Biochemist: The target is a DUF4440 domain-containing protein from an unclassified Nocardioides: MSGAVPTDPGTAADRAAIRRLLESHLESWNRGDLDALLDTYLQDESVRYASARTVIHGIERVRERFREAYPDRSRLGELRYEGLEIALAGRADAVVFGRARISREGLEDSVSLFSLHLFKRGGQWWIAADHTSA

The starting nanobody, numbered sequentially along its chain, is: QVQLQESGGGLVQAGGSLRLSCAASRSLFGEYVMNWYRQPPGMQRELVATITDEGFTFYADSVKGRFTISRDRARNTVYLQMNSLKPEDTGVYYCNAVVLDSRTGELYNYWGQGTQVTVSS

Here is the predicted structure of the unmutated complex.
Amino acid sequence: MSGAVPTDPGTAADRAAIRRLLESHLESWNRGDLDALLDTYLQDESVRYASARTVIHGIERVRERFREAYPDRSRLGELRYEGLEIALAGRADAVVFGRARISREGLEDSVSLFSLHLFKRGGQWWIAADHTSA
Amino acid sequence: QVQLQESGGGLVQAGGSLRLSCAASRSLFGEYVMNWYRQPPGMQRELVATITDEGFTFYADSVKGRFTISRDRARNTVYLQMNSLKPEDTGVYYCNAVVLDSRTGELYNYWGQGTQVTVSS
């Protein structure tokens, strides 16, 4: 359903920057580097992290939750993103959605729909909200 | 397959309101997010609002505070309430569903045909 309108060069640059952010986020998860992982999020109180029925506000509370949930690398598993769609919402906002697959030794893969709300601040893209059902 | 049908578009004076509806032809299985996009004349399609399966919402900065996305699961319908409309809100509005089919594990992307919204000054 893409329109026939040519891609704006600024839009192409934003999509490329968002892809690099997602790659960094994914690489950090897969090497077990929670600090680098959480550095891809906005570093203030506006961040929302939604899991199941709970919403955590603020980057420091998100860091606490990740330390509790993932005390070591083995608890993270291997994450892959599949079927990514990057939906721009003007020049400074975007949503990314797709399929998140987590593989853990001895277990069947976990597959969930995820969405990330991204904000561009100070010339960089950041995760402002994270909703992952897994 | 799932078909999405938008309705509620039209011509409205600046400052006015419209409510768009997007009806799905059948219940969606699994996890899904519903989106509204718009395509202004001669411009690229852009995301306007998102509602996730668990009810979290996202709005483009340009519509925040004026537009509200909501969902009626019983009617398989998503709404976009548009208040304080401006001429720059003019465009074709598209409903979109991104669905993880729980039976197959496959990701599907469904689009409606679009409904025209024209805001006159």
């Amino acid at each position: 359903m893409s329109g026939a309108v040519p891609t704006d060069p600024g839009t192409a640059a934003d999509r490329a920057a968002i892809r690099r952010l997602l790659e960094s986020h994914l690489e950090s998860w897969n090497r077990g580097d929670l600090d680098a992982l959480l550095d891809t999020y906005l570093q203030d109180e506006s961040v929302r992290y939604a899991s199941a029925r709970t919403v955590i506000h603020g980057i420091e509370r998100v860091r606490e939750r990740f330390r509790e949930a993932y005390p070591d690398r083995s608890r993270l598993g291997e994450l892959r993103y599949e079927g990514l769609e990057i939906a721009l919402a003007g020049r400074a906002d975007a949503v990314v959605f797709g399929r998140a697959r987590i593989s853990r030794e001895g277990l069947e893969d976990s597959v969930s729909l995820f969405s990330l709300h991204l904000f561009k601040r100070g010339g960089q893209w950041w995760i402002a909200a994270d909703h992952t059902s897994a | 397959q799932v078909q999405l049908q938008e309705s509620g578009g039209g011509l409205v004076q600046a400052g006015g309101s419209l409510r768009l509806s997007c009806a799905a032809s059948r219940s969606l299985f699994g996890e899904y997010v519903m989106n509204w996009y718009r395509q202004p004349p001669g411009m690229q399609r852009e995301l306007v609002a998102t509602i996730t399966d668990e009810g979290f919402t996202f709005y483009a900065d340009s519509v925040k505070g004026r537009f509200t996305i909501s969902r009626d699961r019983a009617r398989n319908t998503v709404y976009l309430q548009m208040n304080s409309l401006k001429p720059e809100d003019t465009g074709v509005y598209y409903c979109n569903a991104v669905v993880l089919d729980s039976r197959t594990g496959e990701l599907y992307n469904y689009w409606g045909q679009g409904t025209q919204v024209t805001v006159s000054s």

Structural biologist: Every structure and binding outcome here is a computed prediction, and none comes from an assay.

Biochemist: With that nanobody as the template, the first variant changes Leu100 to Glu in CDR3. The leucine rests against the target's Arg99, Val111, Ser112 and Leu113. What happens?

Structural biologist: The modelled interface deteriorates sharply, and the nanobody cannot be placed reliably. Although Arg99 offers a positive charge, a carboxylate is probably costly to bury beside the target's valine and leucine.

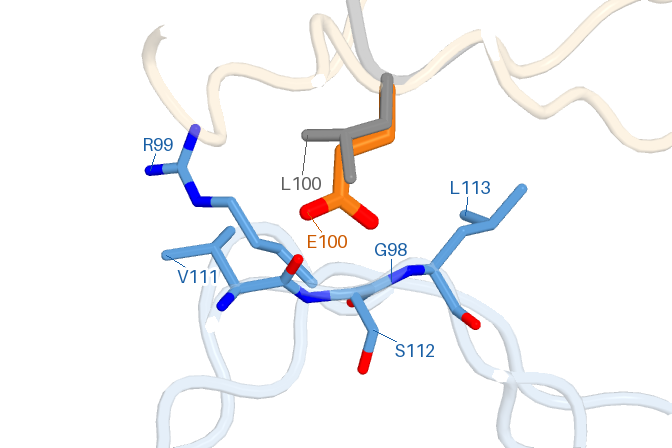
Leu100 to Glu, laid onto the template's pose near Arg99, Val111 and Leu113, with the old side chain gray, the new one orange and target residues blue. The close-ups each come from a single predicted structure, whose polar contacts are dashed; the text follows the consensus of the predictions, so the two can differ.

Biochemist: What about Thr50 to Val with Phe58 to Asp, both in CDR2? Thr50 only grazes the target's Val95, while Phe58 lies against its Ala89, Asp93, Val95 and His117.

Structural biologist: This variant is predicted to bind far more weakly, with no dependable pose. Trading an aromatic ring for a negative charge near the target's Asp93 is a plausible cause, though Val50 may contribute.

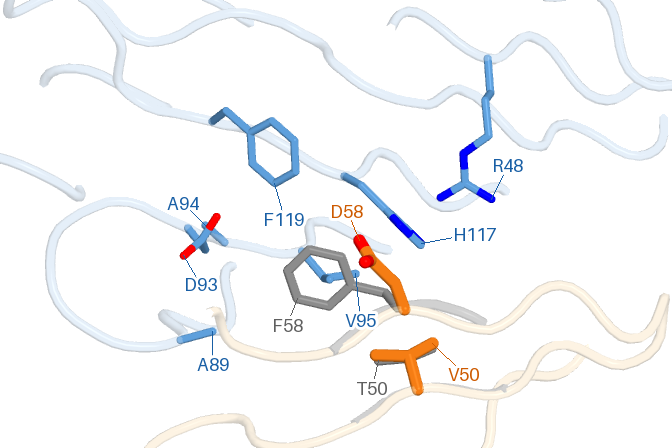
Phe58 to Asp and Thr50 to Val, laid onto the template's pose near the target's Asp93, Val95 and His117.

Biochemist: Suppose that same Phe58 goes to Leu, alongside Tyr32 to Phe in CDR1, where the tyrosine just brushes the target's Leu113.

Structural biologist: The modelled interface deteriorates badly, leaving the placement uncertain. Leucine stays hydrophobic but may not cover what the flat ring does. The lost hydroxyl at position 32 could also matter.

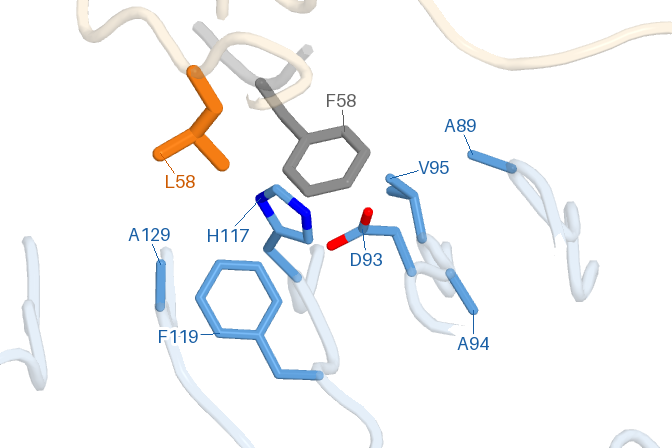
Phe58 to Leu beside the target's Ala89, Asp93, Val95 and His117.

Biochemist: Next come Glu31 to Phe in CDR1 and Thr50 to Tyr. Glu31 lies against the target's Leu113 and Ser133, hydrogen bonding to the leucine's backbone and to the serine. Thr50 has its slight contact with Val95.

Structural biologist: Much weaker binding is predicted. Phe31 touches the target's Leu113, Ser133 and Ala134, but the hydrogen bonds are gone. Tyr50 meets Val95 and hydrogen bonds to Ser115. Elsewhere, the nanobody's Gln44 loses its bond to the target's Pro6 backbone, and its Leu107 leaves Gly83. The new contacts apparently fail to repay these losses.

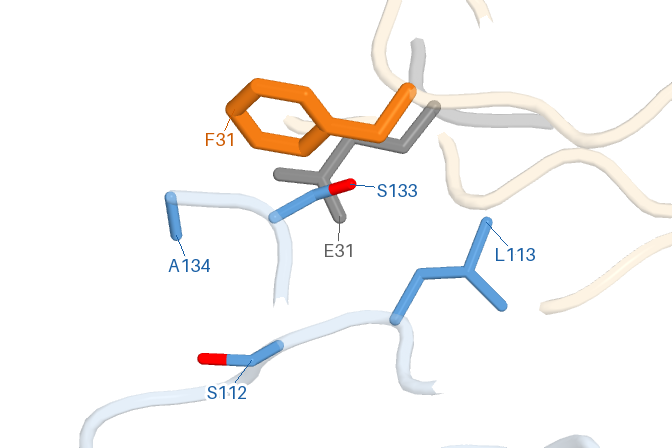
Glu31 to Phe near the target's Leu113, Ser133 and Ala134.

Biochemist: In CDR3, Val98 hardly reaches the target's Leu113, and Leu107 sits against its Gly83 and Gly98. How do Val98 to Trp and Leu107 to Glu fare?

Structural biologist: The modelled interface deteriorates severely, and no trustworthy pose emerges. Tryptophan may be too bulky, or glutamate may be a poor cover for the flat surface the glycines present.

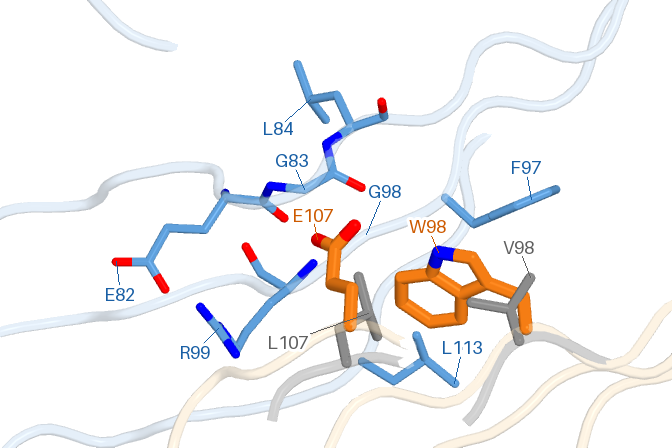
Leu107 to Glu and Val98 to Trp, laid onto the template's pose near the target's Gly83, Phe97, Gly98 and Leu113.

Biochemist: And Asn35 to Asp alone? That CDR1 asparagine contacts the target's Phe97.

Structural biologist: Predicted binding is about the same, so the template stays. The nanobody adopts a different pose, however, with Asp35 forming a salt bridge to the target's Arg20. The tie therefore doesn't show that a charge is tolerated beside Phe97.

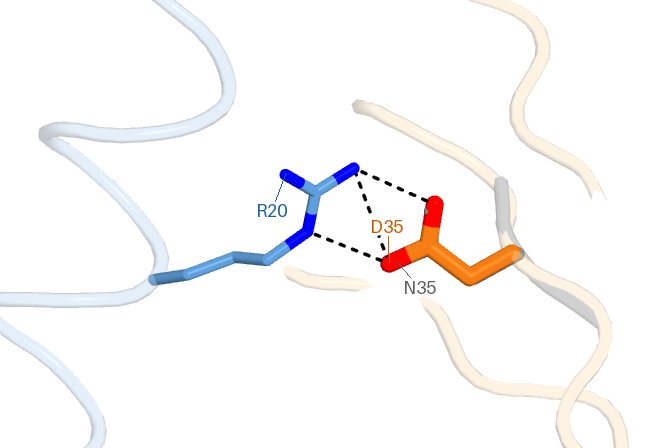
Asn35 to Asp near the target's Arg20, with the old binder laid onto the new pose.

Biochemist: Now take Thr50 to Ile, at the edge of the target's Val95, and Leu100 to Ile, against its stretch from Val111 to Leu113 and Arg99.

Structural biologist: The pair is predicted to bind much more weakly, without a settled pose. Isoleucine branches closer to the backbone than leucine, so shape may matter at position 100. Equally, position 50 may need its small, polar threonine.

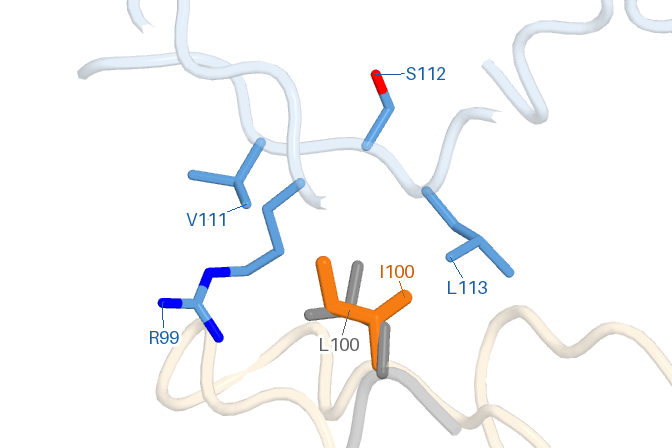
Leu100 to Ile beside the target's Arg99, Val111, Ser112 and Leu113.

Biochemist: What of Val98 to Ile with Asn109 to Lys, both in CDR3? The old residues make only glancing contacts, Val98 with the target's Leu113 and Asn109 with its Glu85.

Structural biologist: The modelled interface improves greatly, and this becomes the template. Ile98 now rests on the target's Phe97, and Lys109 forms a salt bridge with Glu85, though the nanobody's Leu107 slips off Gly83. An extra carbon probably fills space beside the ring while the long lysine reaches an opposite charge. Since they arrive together, neither can take the credit alone.

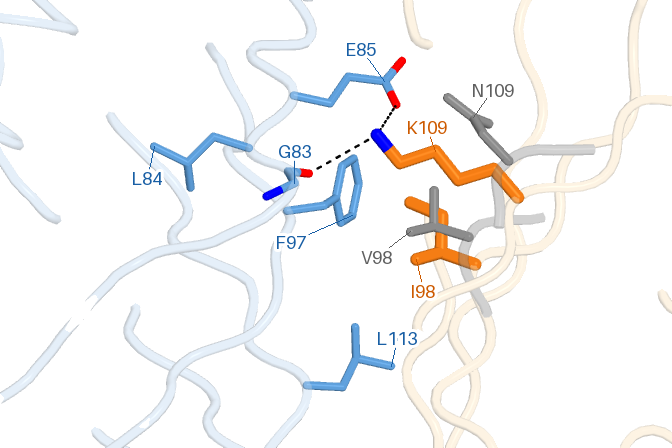
Val98 to Ile and Asn109 to Lys near the target's Glu85, Phe97 and Leu113.

Biochemist: In this template, Phe56 of CDR2 contacts the target's Arg48, His117 and Ala129, and Leu107 lies on its Gly98. What follows from Phe56 to Arg and Leu107 to Pro?

Structural biologist: Predicted binding is far weaker, and the model finds no convincing placement. Arginine would bring a like charge toward the target's Arg48, and proline could distort CDR3. Either might be enough.

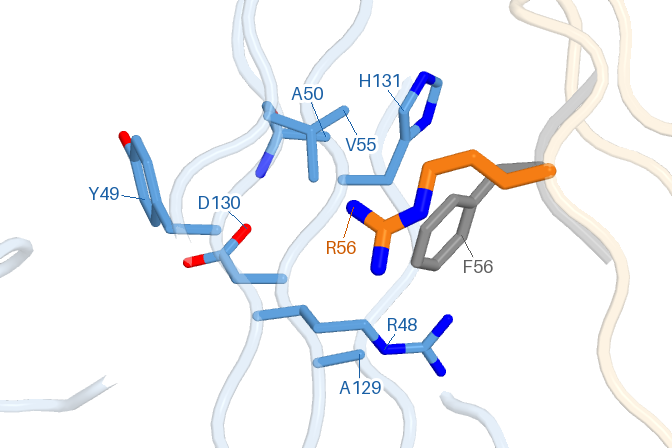
Phe56 to Arg, laid onto the template's pose near the target's Arg48, Ala50, Val55 and His131.

Biochemist: Thr50 now sits against the target's Phe97. How about Thr50 to Ile, combined with Leu107 to His over its Gly98?

Structural biologist: Again the modelled interface deteriorates heavily, with the pose unresolved. Isoleucine may crowd Phe97, and histidine may be too polar to replace leucine. Every replacement so far at either position has fared poorly, but always in company.

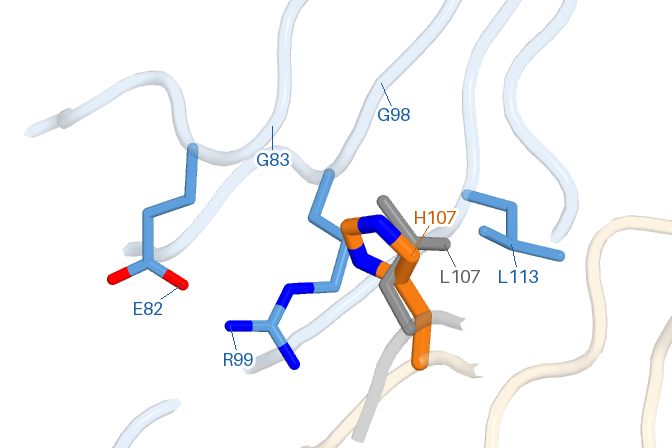
Leu107 to His near the target's Gly83, Gly98 and Arg99.

Biochemist: Then there is Ile98 to Tyr, against the target's Phe97, with Leu100 to Arg, against its Arg99, Val111, Ser112 and Leu113.

Structural biologist: This one is expected to bind far more weakly and has no reliable pose. Tyrosine, like tryptophan earlier, may overfill position 98, while Arg100 would put a positive charge between hydrophobic groups and another arginine.

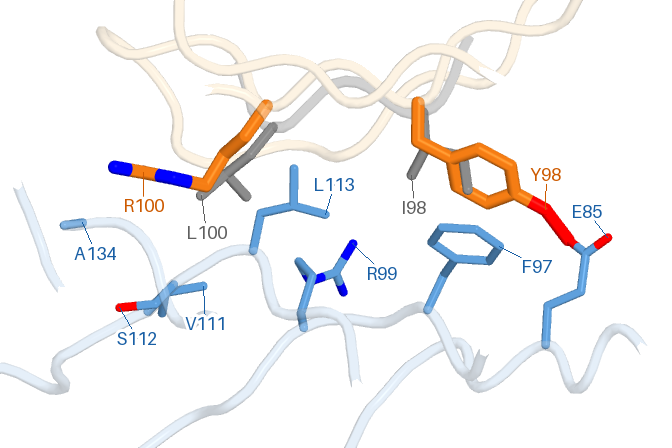
Leu100 to Arg and Ile98 to Tyr near the target's Phe97, Arg99, Val111 and Leu113.

Biochemist: And Leu100 to Lys at that same patch, with Phe58 to Leu? Phe58 currently covers the target's Ala89, Val95 and His117.

Structural biologist: There is a steep deterioration in the modelled interface, and the placement is again unclear. Position 100 has now done badly with either charge and with isoleucine, which suggests a snug hydrophobic fit. Losing the ring at 58 also recurs among poor variants, though it is never isolated.

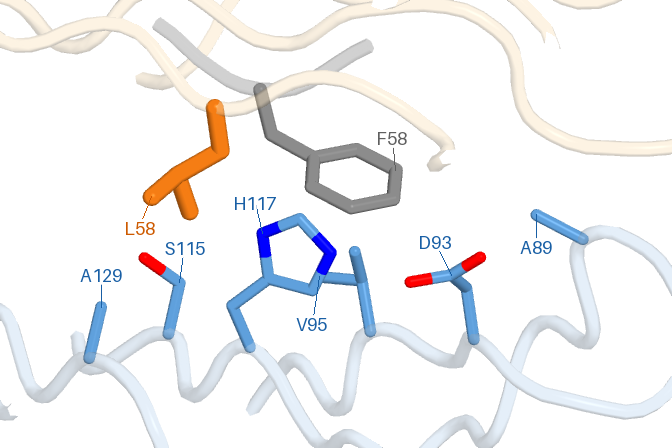
Phe58 to Leu beside the target's Ala89, Val95, Ser115 and His117.

Biochemist: What about Tyr32 to Ser with Phe56 to Ile? Tyr32 skims the target's Leu113, and Phe56 has its contacts with Arg48, His117 and Ala129.

Structural biologist: The variant is predicted to bind more weakly. Ser32 still only skims Leu113, while Ile56 touches the target's His131 in place of the ring's partners. The smaller side chain probably covers less of that surface, although Ser32 might also unsettle CDR1.

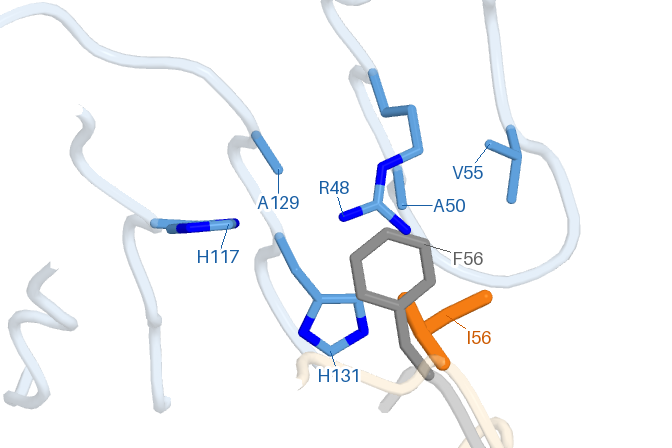
Phe56 to Ile near the target's Arg48, His117, Ala129 and His131.

Biochemist: Next are Ile98 to Val, beside the target's Phe97, and Gly105 to Pro in CDR3. The glycine's backbone hydrogen bonds to the target's Arg99.

Structural biologist: The modelled interface deteriorates drastically, and no pose is credible. Valine may give up the Phe97 contact, but the starting nanobody has a defined pose with it. That casts suspicion on proline, whose rigid ring may forbid the backbone shape needed for the hydrogen bond.

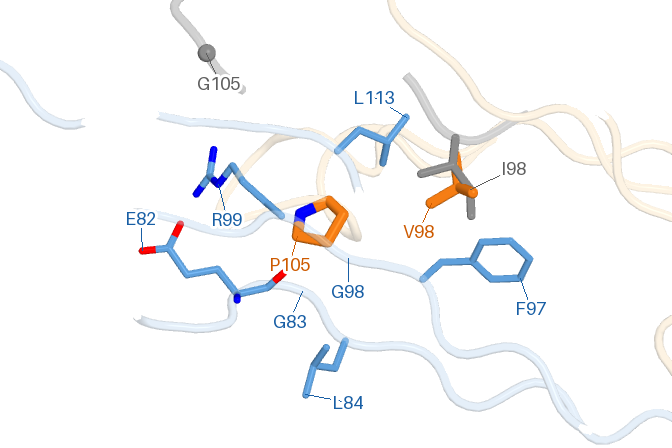
Gly105 to Pro and Ile98 to Val, laid onto the template's pose near the target's Phe97, Gly98 and Arg99.

Biochemist: Consider Glu54 to Asp in CDR2 and Asp101 to Ser in CDR3. Glu54 hydrogen bonds to the target's His131, and Asp101 has no consistent partner on the target.

Structural biologist: Tighter binding is predicted, and both changes enter the template. Asp54 keeps the hydrogen bond and also nestles against His131. Elsewhere, the nanobody's Asp53 gains a hydrogen bond to the target's Ser133, its Glu46 meets Ala89, and its Phe58 meets Ser115. The shorter acid may let CDR2 settle closer. Ser101 makes no lasting contact either, so any indirect contribution from it goes unexplained.

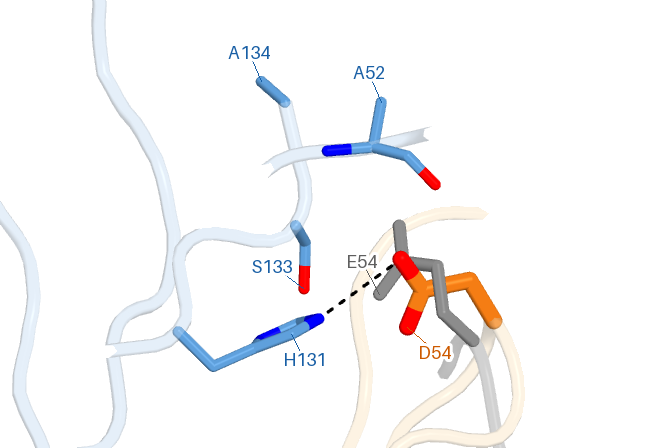
Glu54 to Asp near the target's His131 and Ser133.

Biochemist: What does Glu31 to Gln do? Here the glutamate touches the target's Ser112, Leu113 and Ser133, and hydrogen bonds to the Leu113 backbone.

Structural biologist: The modelled interface improves, and the change is kept. Gln31 preserves that backbone bond and the Ser133 contact. The nanobody's Thr52 gains a hydrogen bond to the target's His131, while its Trp111 loses touch with the target's Met1. A neutral amide is probably easier to bury than a carboxylate, and unlike phenylalanine it can still hydrogen bond.

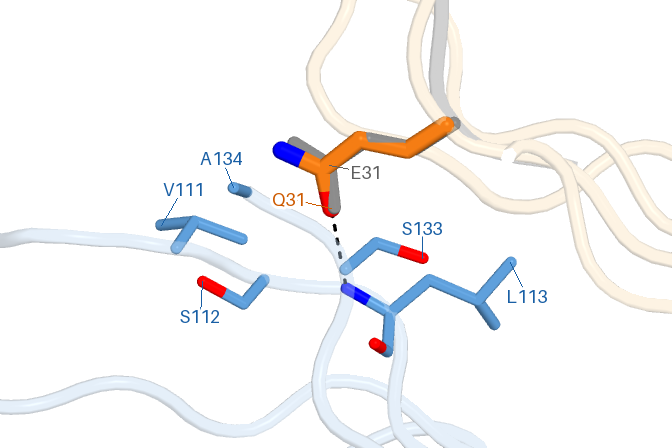
Glu31 to Gln near the target's Ser112, Leu113 and Ser133.

Biochemist: Which design comes out best overall?

Structural biologist: That last variant, carrying Glu31 to Gln, Glu54 to Asp, Val98 to Ile, Asp101 to Ser and Asn109 to Lys. It is predicted to bind far more tightly than the starting nanobody, with a confidently modelled interface.

Its sequence is: QVQLQESGGGLVQAGGSLRLSCAASRSLFGQYVMNWYRQPPGMQRELVATITDDGFTFYADSVKGRFTISRDRARNTVYLQMNSLKPEDTGVYYCNAIVLSSRTGELYKYWGQGTQVTVSS

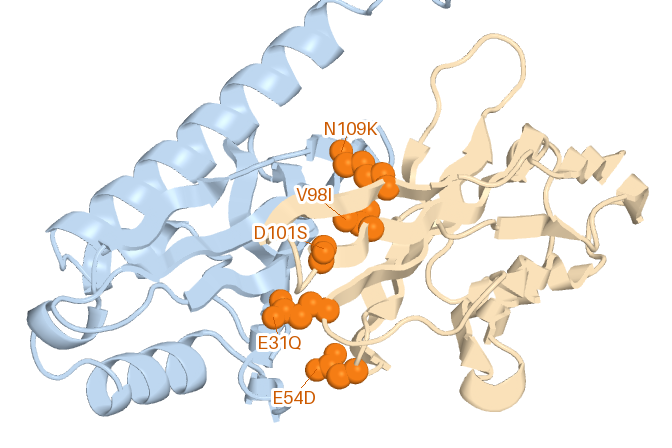
The whole final complex, with the target pale blue, the nanobody pale orange and side chains that differ from the start as orange spheres.

Biochemist: So what does this target want from a binder?

Structural biologist: The predictions favor close hydrophobic coverage of its strands. The target's Phe97 is surrounded by the nanobody's Val33, Asn35, Leu47, Thr50 and Ile98, with a small residue favored at 50 and a medium aliphatic one at 98. Framework Leu47 also pairs backbone to backbone with the target's Leu88. Aromatic rings are favored at 56, by the target's Arg48 and Ala129, and at 58, by its Val95 and His117. Leucines suit 100, by the target's Val111, and 107, by its Gly98.

Around these, the predictions favor well-matched polar groups: an amide at 31 for the target's Leu113 backbone, a short acid at 54 for His131, a lysine at 109 for Glu85, and glycine at 105 for the backbone bond to Arg99. They disfavor charges at the hydrophobic positions, large rings at 50 or 98, and proline at 105 or 107. Most of these preferences rest on paired changes, so the clearest evidence is for glutamine at 31 and against glutamate at 100.